Q: The target is CD2-associated protein-like from Clupeocephala, possibly a single domain of it: MEVLVLLDFEATMSDELTVHVGDVVKNVSKGKEEGWLEGELRGKRGMFPSNFAKEVPVYLIGDSNREPRSMRKCKFPL

The starting nanobody, numbered sequentially like the target, is: EVQLVESGGGLVQPGGSLRLSCAASGRTDGTIFYGWFRQAPGKGRELVASIFIIEGSLYYPDSVEGRFTISRDNAKRMVYLQMNSLRAEDTAVYYCAALSYDESRGLEMYWGQGTQVTVSS

Predicted starting complex, target first:
């Protein structure tokens, strides 16, 4: 899963990932705490707030080998 | 692989209007999102209008809702931002961005160089 970052977040802990508006975070999964995602950006992996990013819909990337995602859409930028 | 060139910025009085244009070129067939972002001096970049291509869904933050309109001309590979009822706080560099697939890098965001919009009396 990949997400588009729509709000800046500065890491405050060593397990957090600094993200800026326009970043595309790769290999995203649910973080260890509710309301957080974990993903990879520029060779670093860490956690960032889920409401600061929007999931890229699977059907827009291609759907040949995956069922449609039922995961929440990012509500904040919409 | 996607190149974006903004134009249409300038100096305008409060209450005025401007229309920004963004010309997309290169490998645009993998593009799934266009957006307009802005950055005022000393502030972070902020999304002000967006469209997801397949769904056609539009988004505007409350600060510009009802005043800004994103549109596109797919045949000409152009994206537009119509800005009405401009205010001093709309002063910023405006960027066009595209979220697109690149065969070697996967899904990436591509940015234009920006165009300055100044709202001053």
């Amino acid at each position: 899963m990949e997400v588009l970052v729509l709000l800046d977040f500065e890491a405050t802990m060593s397990d957090e990932l600094t993200v800026h508006v326009g970043d595309v975070v790769k290999n995203v999964s649910k973080g260890k705490e509710e309301g957080w995602l974990e993903g990879e950006l520029r060779g670093k992996r860490g956690m960032f707030p889920s409401n600061f990013a929007k999931e890229v819909p699977v059907y827009l990337i291609g759907d040949s080998n995956r069922e449609p995602r039922s995961m929440r859409k990012c509500k904040f930028p919409l | 692989e996607v190149q974006l060139v903004e134009s249409g910025g300038g100096l305008v009085q409060p209450g005025g209007s401007l229309r920004l244009s963004c010309a997309a070129s290169g490998r645009t067939d993998g593009t799934i999102f266009y957006g307009w972002f802005r950055q005022a001096p000393g502030k972070g970049r902020e999304l002000v209008a967006s469209i997801f291509i397949i769904e056609g869904s539009l988004y505007y933050p409350d600060s510009v809702e009802g005043r800004f309109t994103i549109s596109r001309d797919n045949a000409k590979r152009m994206v537009y931002l119509q800005m009405n009822s401009l205010r001093a706080e709309d002063t910023a560099v405006y960027y066009c961005a595209a979220l697109s697939y690149d065969e070697s890098r996967g899904l990436e965001m591509y940015w234009g160089q920006g165009t300055q919009v100044t709202v001053s009396s």

A: All structures and outcomes here come from computer predictions of the interface, and none is a measurement.

Q: Is the Y101→M variant predicted to be a weaker or stronger partner for the target?

A: Apparently neither. Y101, in the binder's CDR3, rests against target I61, whereas methionine finds no lasting contact. That suggests the contact contributes little. The starting design remains the template for the next candidate.

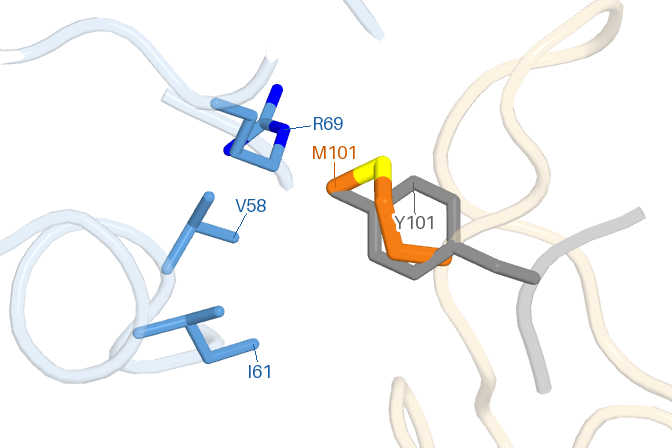
Y101→M is shown near target V58, I61 and R69, with the old side chain gray, the new one orange and target residues blue. In every panel, a dashed line is a polar contact in that particular model; a bond that most other predictions lack is treated as absent in the text.

Q: Does F33→Q weaken predicted binding?

A: Yes, it does. F33 in CDR1 lies against target L4, and with glutamine the binder cannot be placed reliably. A polar amide is probably a poor substitute for a ring covering a leucine, so the template keeps F33.

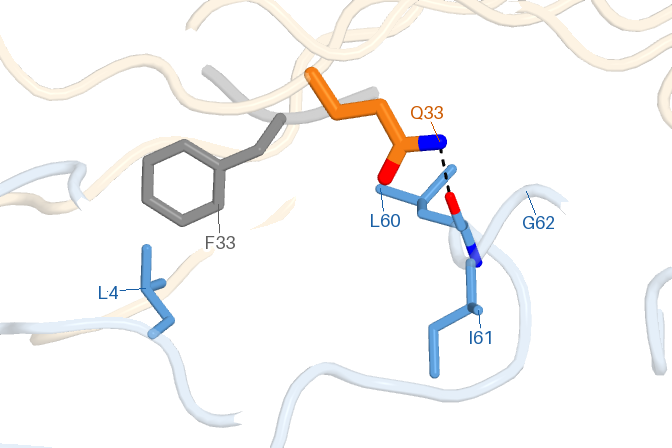
F33→Q is shown with target L4, L60 and I61.

Q: Would F52→I/Y59→Q be expected to help or hurt the interaction?

A: Neither, really. In CDR2, F52 lies against target K54 and P57, while isoleucine only grazes target L60. Binder Y59 brushes target F76 and L78, and glutamine brushes K54 instead. As the binder shifts, its M109 reaches target G22, but its L47 leaves target L6 and its I54 leaves target Y59. The rearrangement brings no net benefit, and the template stays.

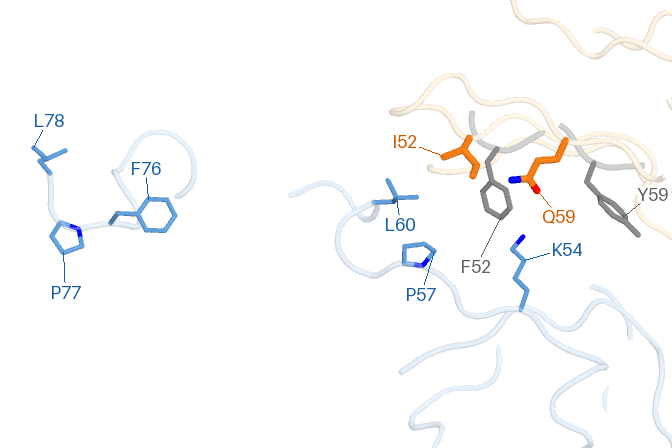
F52→I/Y59→Q is shown with target K54, P57, L60, F76 and L78.

Q: Does L99→E/Y101→L represent an improvement in predicted binding?

A: No, a regression. These CDR3 positions normally meet target V56 and I61, respectively, and the variant has no dependable pose. Since methionine is tolerated at 101, the likelier cause is the charge placed beside a valine at 99, though the pair does not separate the effects. Both mutations are dropped.

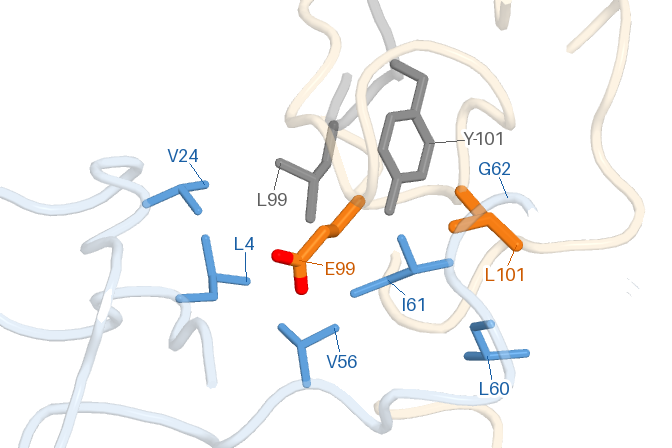
L99→E/Y101→L is shown with target L4, V56 and I61.

Q: Give a predicted verdict on F33→W/I54→S: tighter, looser, or the same binding?

A: The same. Tryptophan covers target L4 as phenylalanine does, which fits a preference for a large nonpolar side chain there. Serine at CDR2 position 54 only skims target Y59, where isoleucine makes fuller contact. The binder moves, bringing its M109 onto target G22 and taking its F52 off target K54. Neither mutation is kept.

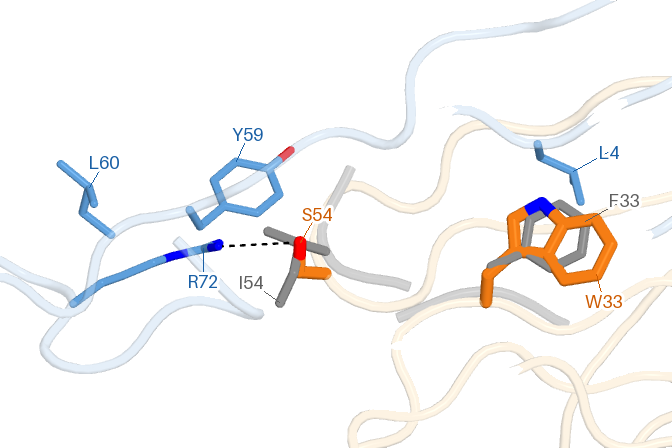
F33→W/I54→S is shown with target L4, Y59 and L60.

Q: Does M109→I make a weaker or stronger partner in the predictions?

A: Neither, it appears. This CDR3 residue trades contact with target L4 for contact with target G22. Either hydrophobic side chain seems to find a surface to rest on, and the template retains methionine.

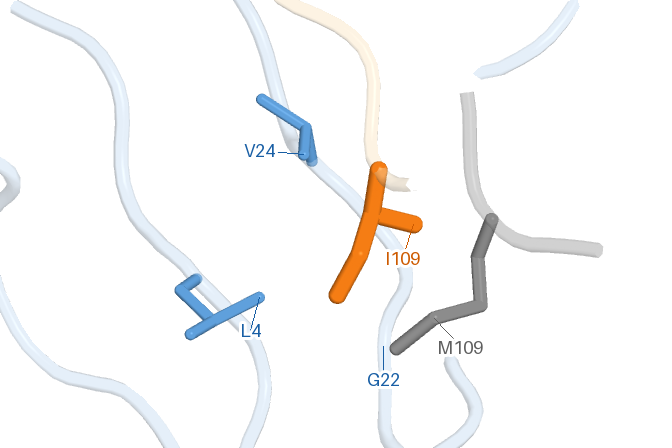
M109→I is shown with target L4, G22 and V24.

Q: Is L99→F/L107→I expected to weaken binding?

A: Yes. Both CDR3 leucines sit against target V56, and L107 also makes a backbone hydrogen bond to target K26. The variant's placement is too uncertain to describe new contacts. A bulky ring or a side chain branched close to the backbone could spoil the fit, but this candidate cannot say which. Both leucines stay.

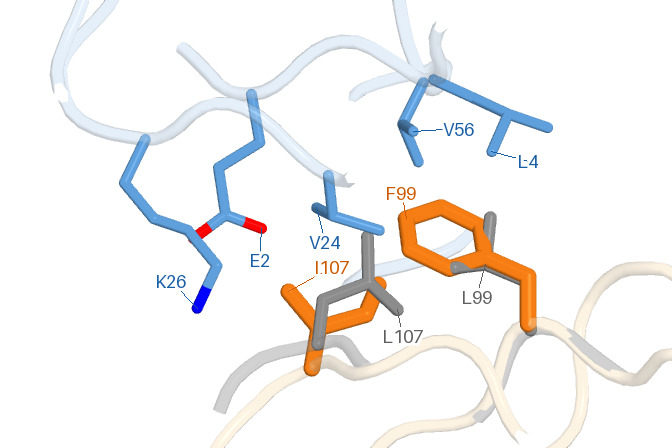
L99→F/L107→I is laid onto the earlier design's pose, with target L4, K26 and V56.

Q: Would I54→K help or hurt the modelled interaction?

A: Neither. Lysine makes only glancing contact with target Y59, the ring that isoleucine leans on. As with the serine variant, loosening this contact appears to cost little. The template is unchanged.

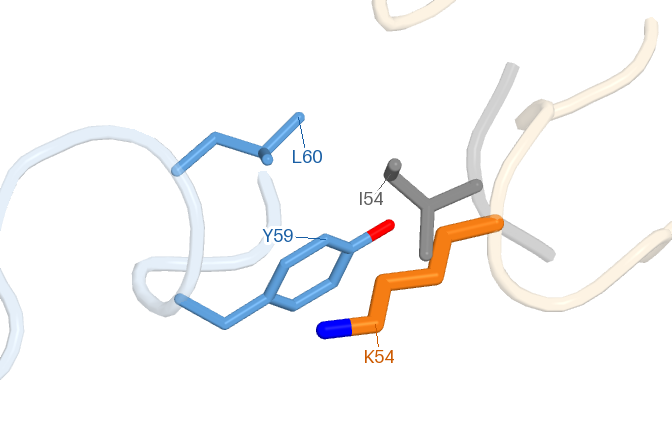
I54→K is shown with target Y59 and L60.

Q: Does Y101→W improve predicted binding?

A: No; it is neither better nor worse. The larger ring still meets target I61, while the binder shifts and its framework L47 loses target L6. Extra aromatic surface brings no evident reward, so tyrosine stays.

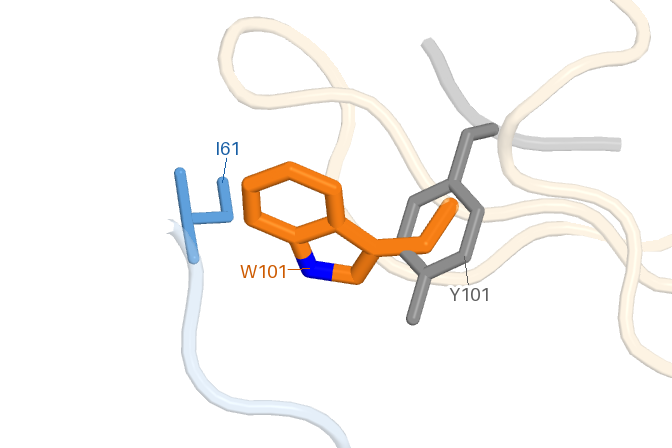
Y101→W is shown with target I61.

Q: For E108→Q, is the computed binding tighter, looser, or the same?

A: The same. E108 in CDR3 forms a salt bridge with target K26, while neutral glutamine only brushes V24 and K26. Binder M109 also picks up target G22. Either that compensates or the salt bridge is worth little, as is common for charge pairs exposed to water. The template keeps E108.

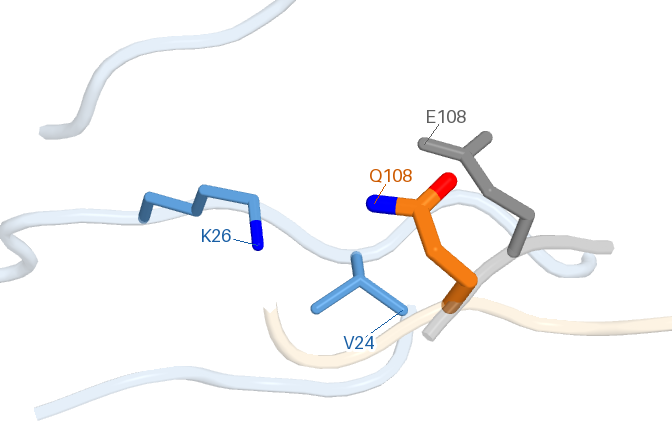
E108→Q is shown with target V24 and K26.

Q: Should Y101→F be a weaker or stronger partner, going by the predictions?

A: Apparently neither. Phenylalanine keeps the contact with target I61, and the binder again shifts so that its L47 leaves target L6. The tyrosine hydroxyl looks dispensable, but removing it gains nothing, and the template stays.

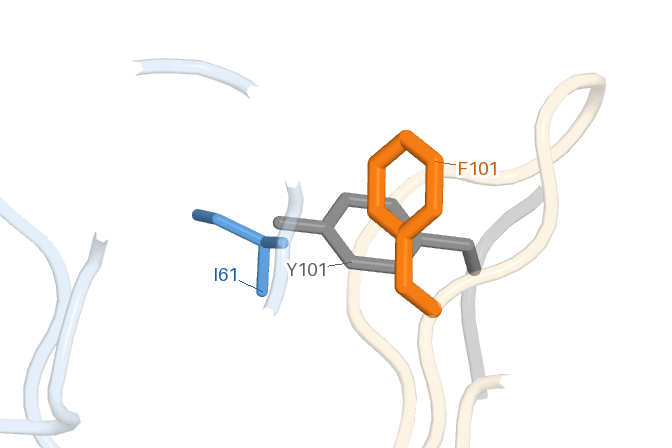
Y101→F is shown with target I61.

Q: Does S57→E/Y59→I weaken predicted binding?

A: No, it strengthens it. Binder S57 has no steady partner, but glutamate forms a salt bridge with target K54. Isoleucine at 59 settles against the same lysine, replacing tyrosine's faint contact with target F76 and L78. The pose adjusts, and binder L99 reaches target L4.

Lysine has a charged tip on a hydrocarbon stem, so an acid and a nonpolar neighbour plausibly suit it together. Neither mutation can be credited alone, and both enter the template.

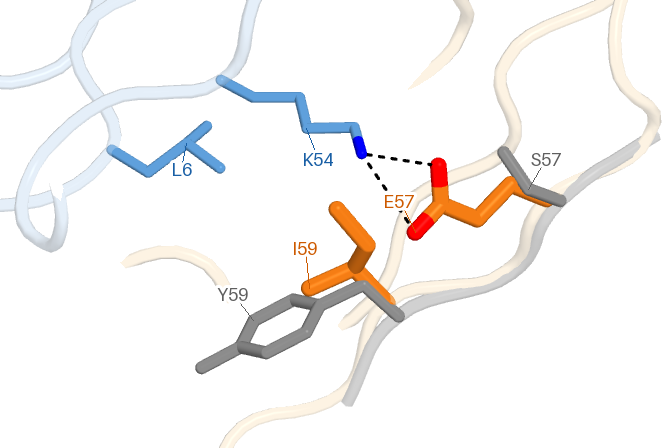
S57→E/Y59→I is shown with target L6 and K54, with the old binder laid onto the new pose.

Q: Would L99→F be predicted to help or hurt this template?

A: Hurt, and badly. Leucine here lies against target L4, and phenylalanine leaves the complex without a trustworthy pose. The ring is hydrophobic too, so size or shape is the likely problem. This mutation might also account for the earlier L99→F/L107→I result. L99 stays.

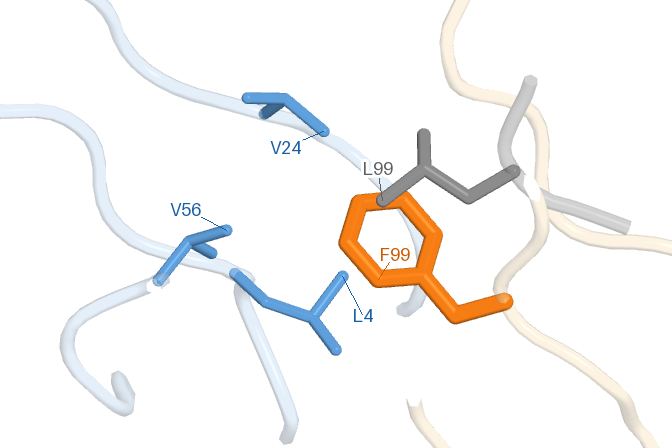
L99→F is shown with target L4, V24 and V56.

Q: Does F52→M represent an improvement in computed binding?

A: No; binding looks neither better nor worse. The side chain moves from target K54 to V56. Elsewhere, binder F37 meets target L6, binder L58 forms a backbone hydrogen bond with target R72, and binder E65 pairs with target K73. The contacts do not explain why these additions bring no gain. The template keeps F52.

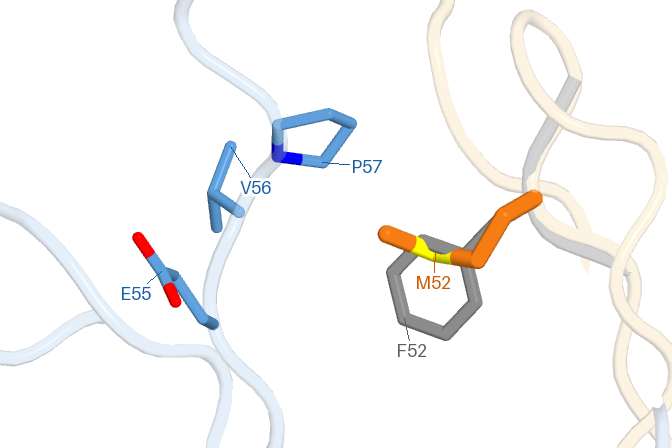
F52→M is shown with target E55, V56 and P57, with the old binder laid onto the new pose.

Q: What is the predicted verdict on E103→P: tighter, looser, or the same?

A: The same. Neither glutamate nor proline holds a steady contact with the target from this CDR3 position. The loop seems to accept the more rigid residue without benefiting, and the mutation is not kept.

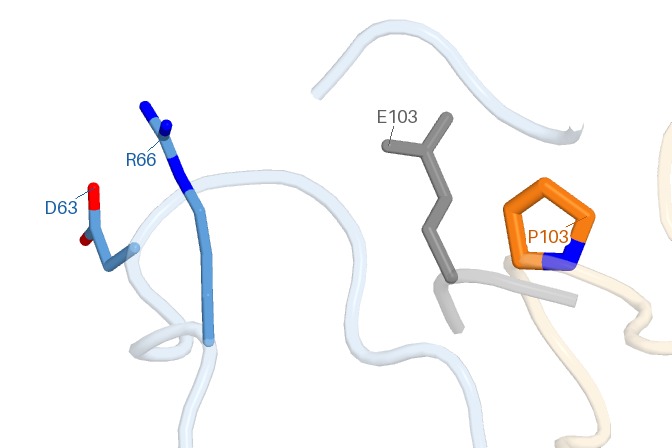
E103→P is shown near target D63 and R66.

Q: Is the I32→P variant modelled as a weaker or stronger partner?

A: Much stronger, it appears. Both side chains rest on target V56, so the local contact does not explain the gain. The binder repositions: its F52 reaches target L4, its I54 meets target P57, and its R105 makes a backbone hydrogen bond to target K26. Proline restricts the backbone and may hold CDR1 in a shape that lets the other loops seat better. P32 joins the template.

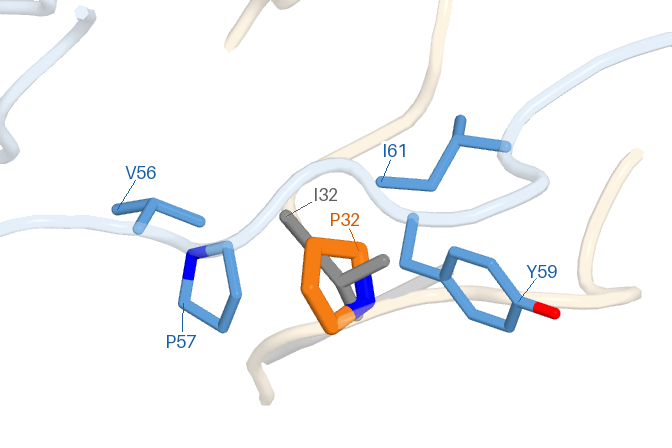
I32→P is shown with target V56, P57, Y59 and I61.

Q: Does E55→Q in the binder weaken predicted binding?

A: No, it strengthens it. Glutamine keeps this CDR2 position's contact with target P57 and adds a hydrogen bond to the backbone of the target's own E55. An amide can donate a hydrogen bond where a charged carboxylate cannot, and it may also ease repulsion from that glutamate.

The pose shifts as well. Binder L47 meets target F76, binder I53 meets target E67, and binder G56 bonds backbone to backbone with target R72. Q55 is carried into the template.

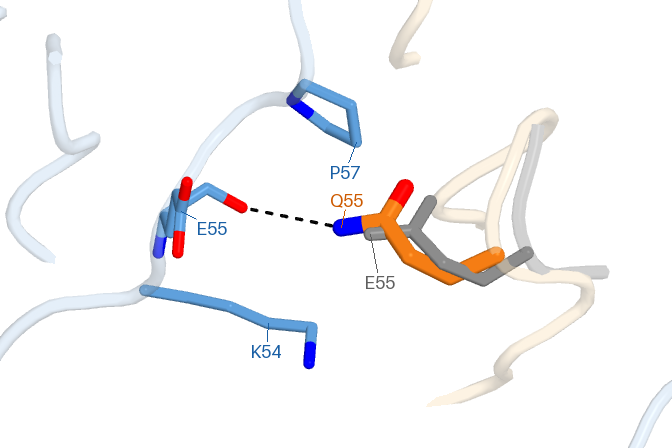
Binder E55→Q is shown with target K54, E55 and P57, with the old binder laid onto the new pose.

Q: Would E108→K be expected to help or hurt the interaction?

A: Neither, really. The salt bridge to target K26 disappears and lysine finds no stable partner, while binder I54 gains contact with target Y59. With both neutralizing and reversing the charge tolerated, this salt bridge is probably not essential. The template keeps glutamate.

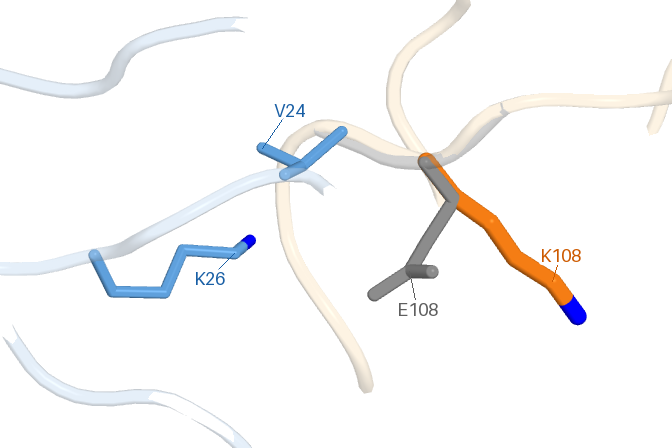
E108→K is shown with target V24 and K26.

Q: Which design comes out best overall?

A: The one carrying I32→P/E55→Q/S57→E/Y59→I. It is predicted to bind far better than the starting design, and its interface is modelled with confidence.

Its sequence is: EVQLVESGGGLVQPGGSLRLSCAASGRTDGTPFYGWFRQAPGKGRELVASIFIIQGELIYPDSVEGRFTISRDNAKRMVYLQMNSLRAEDTAVYYCAALSYDESRGLEMYWGQGTQVTVSS

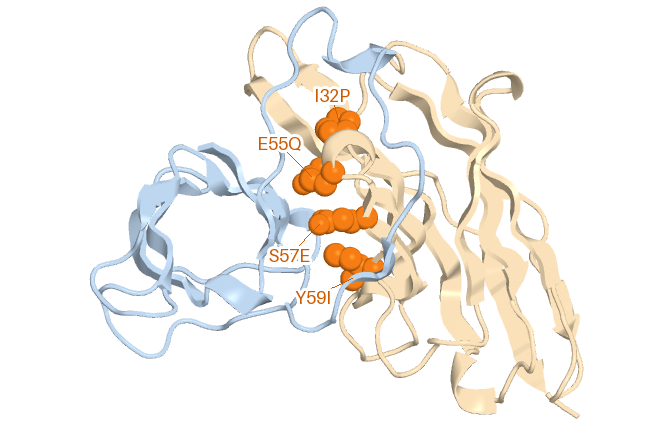
The whole final complex is shown with the target pale blue, the binder pale orange and the side chains that differ from the start as orange spheres.

Q: What does this target want from a binder?

A: The predictions favor well-fitted nonpolar side chains over target L4 and V56. That means an aromatic ring at binder position 33, leucine at 99 and proline at 32, the source of the largest gain. Binder L107 adds contact with target V24 and V56, and both it and R105 make backbone hydrogen bonds to target K26.

In CDR2, they favor an acid at 57 together with isoleucine at 59 around target K54, and a neutral hydrogen-bond donor at 55 facing the backbone of target E55. In the final model, binder G56 and L58 also pair with the backbone of target R72 and C74, while binder L47, I59 and P61 gather around target F76, though these contacts are not tested individually.

Binder positions 52, 54, 101, 103, 108 and 109 appear to tolerate the replacements tried, with no predicted gain. The changes to avoid are glutamine at 33 and phenylalanine at 99, and probably a charge at 99 too, although that evidence comes only from a paired mutation.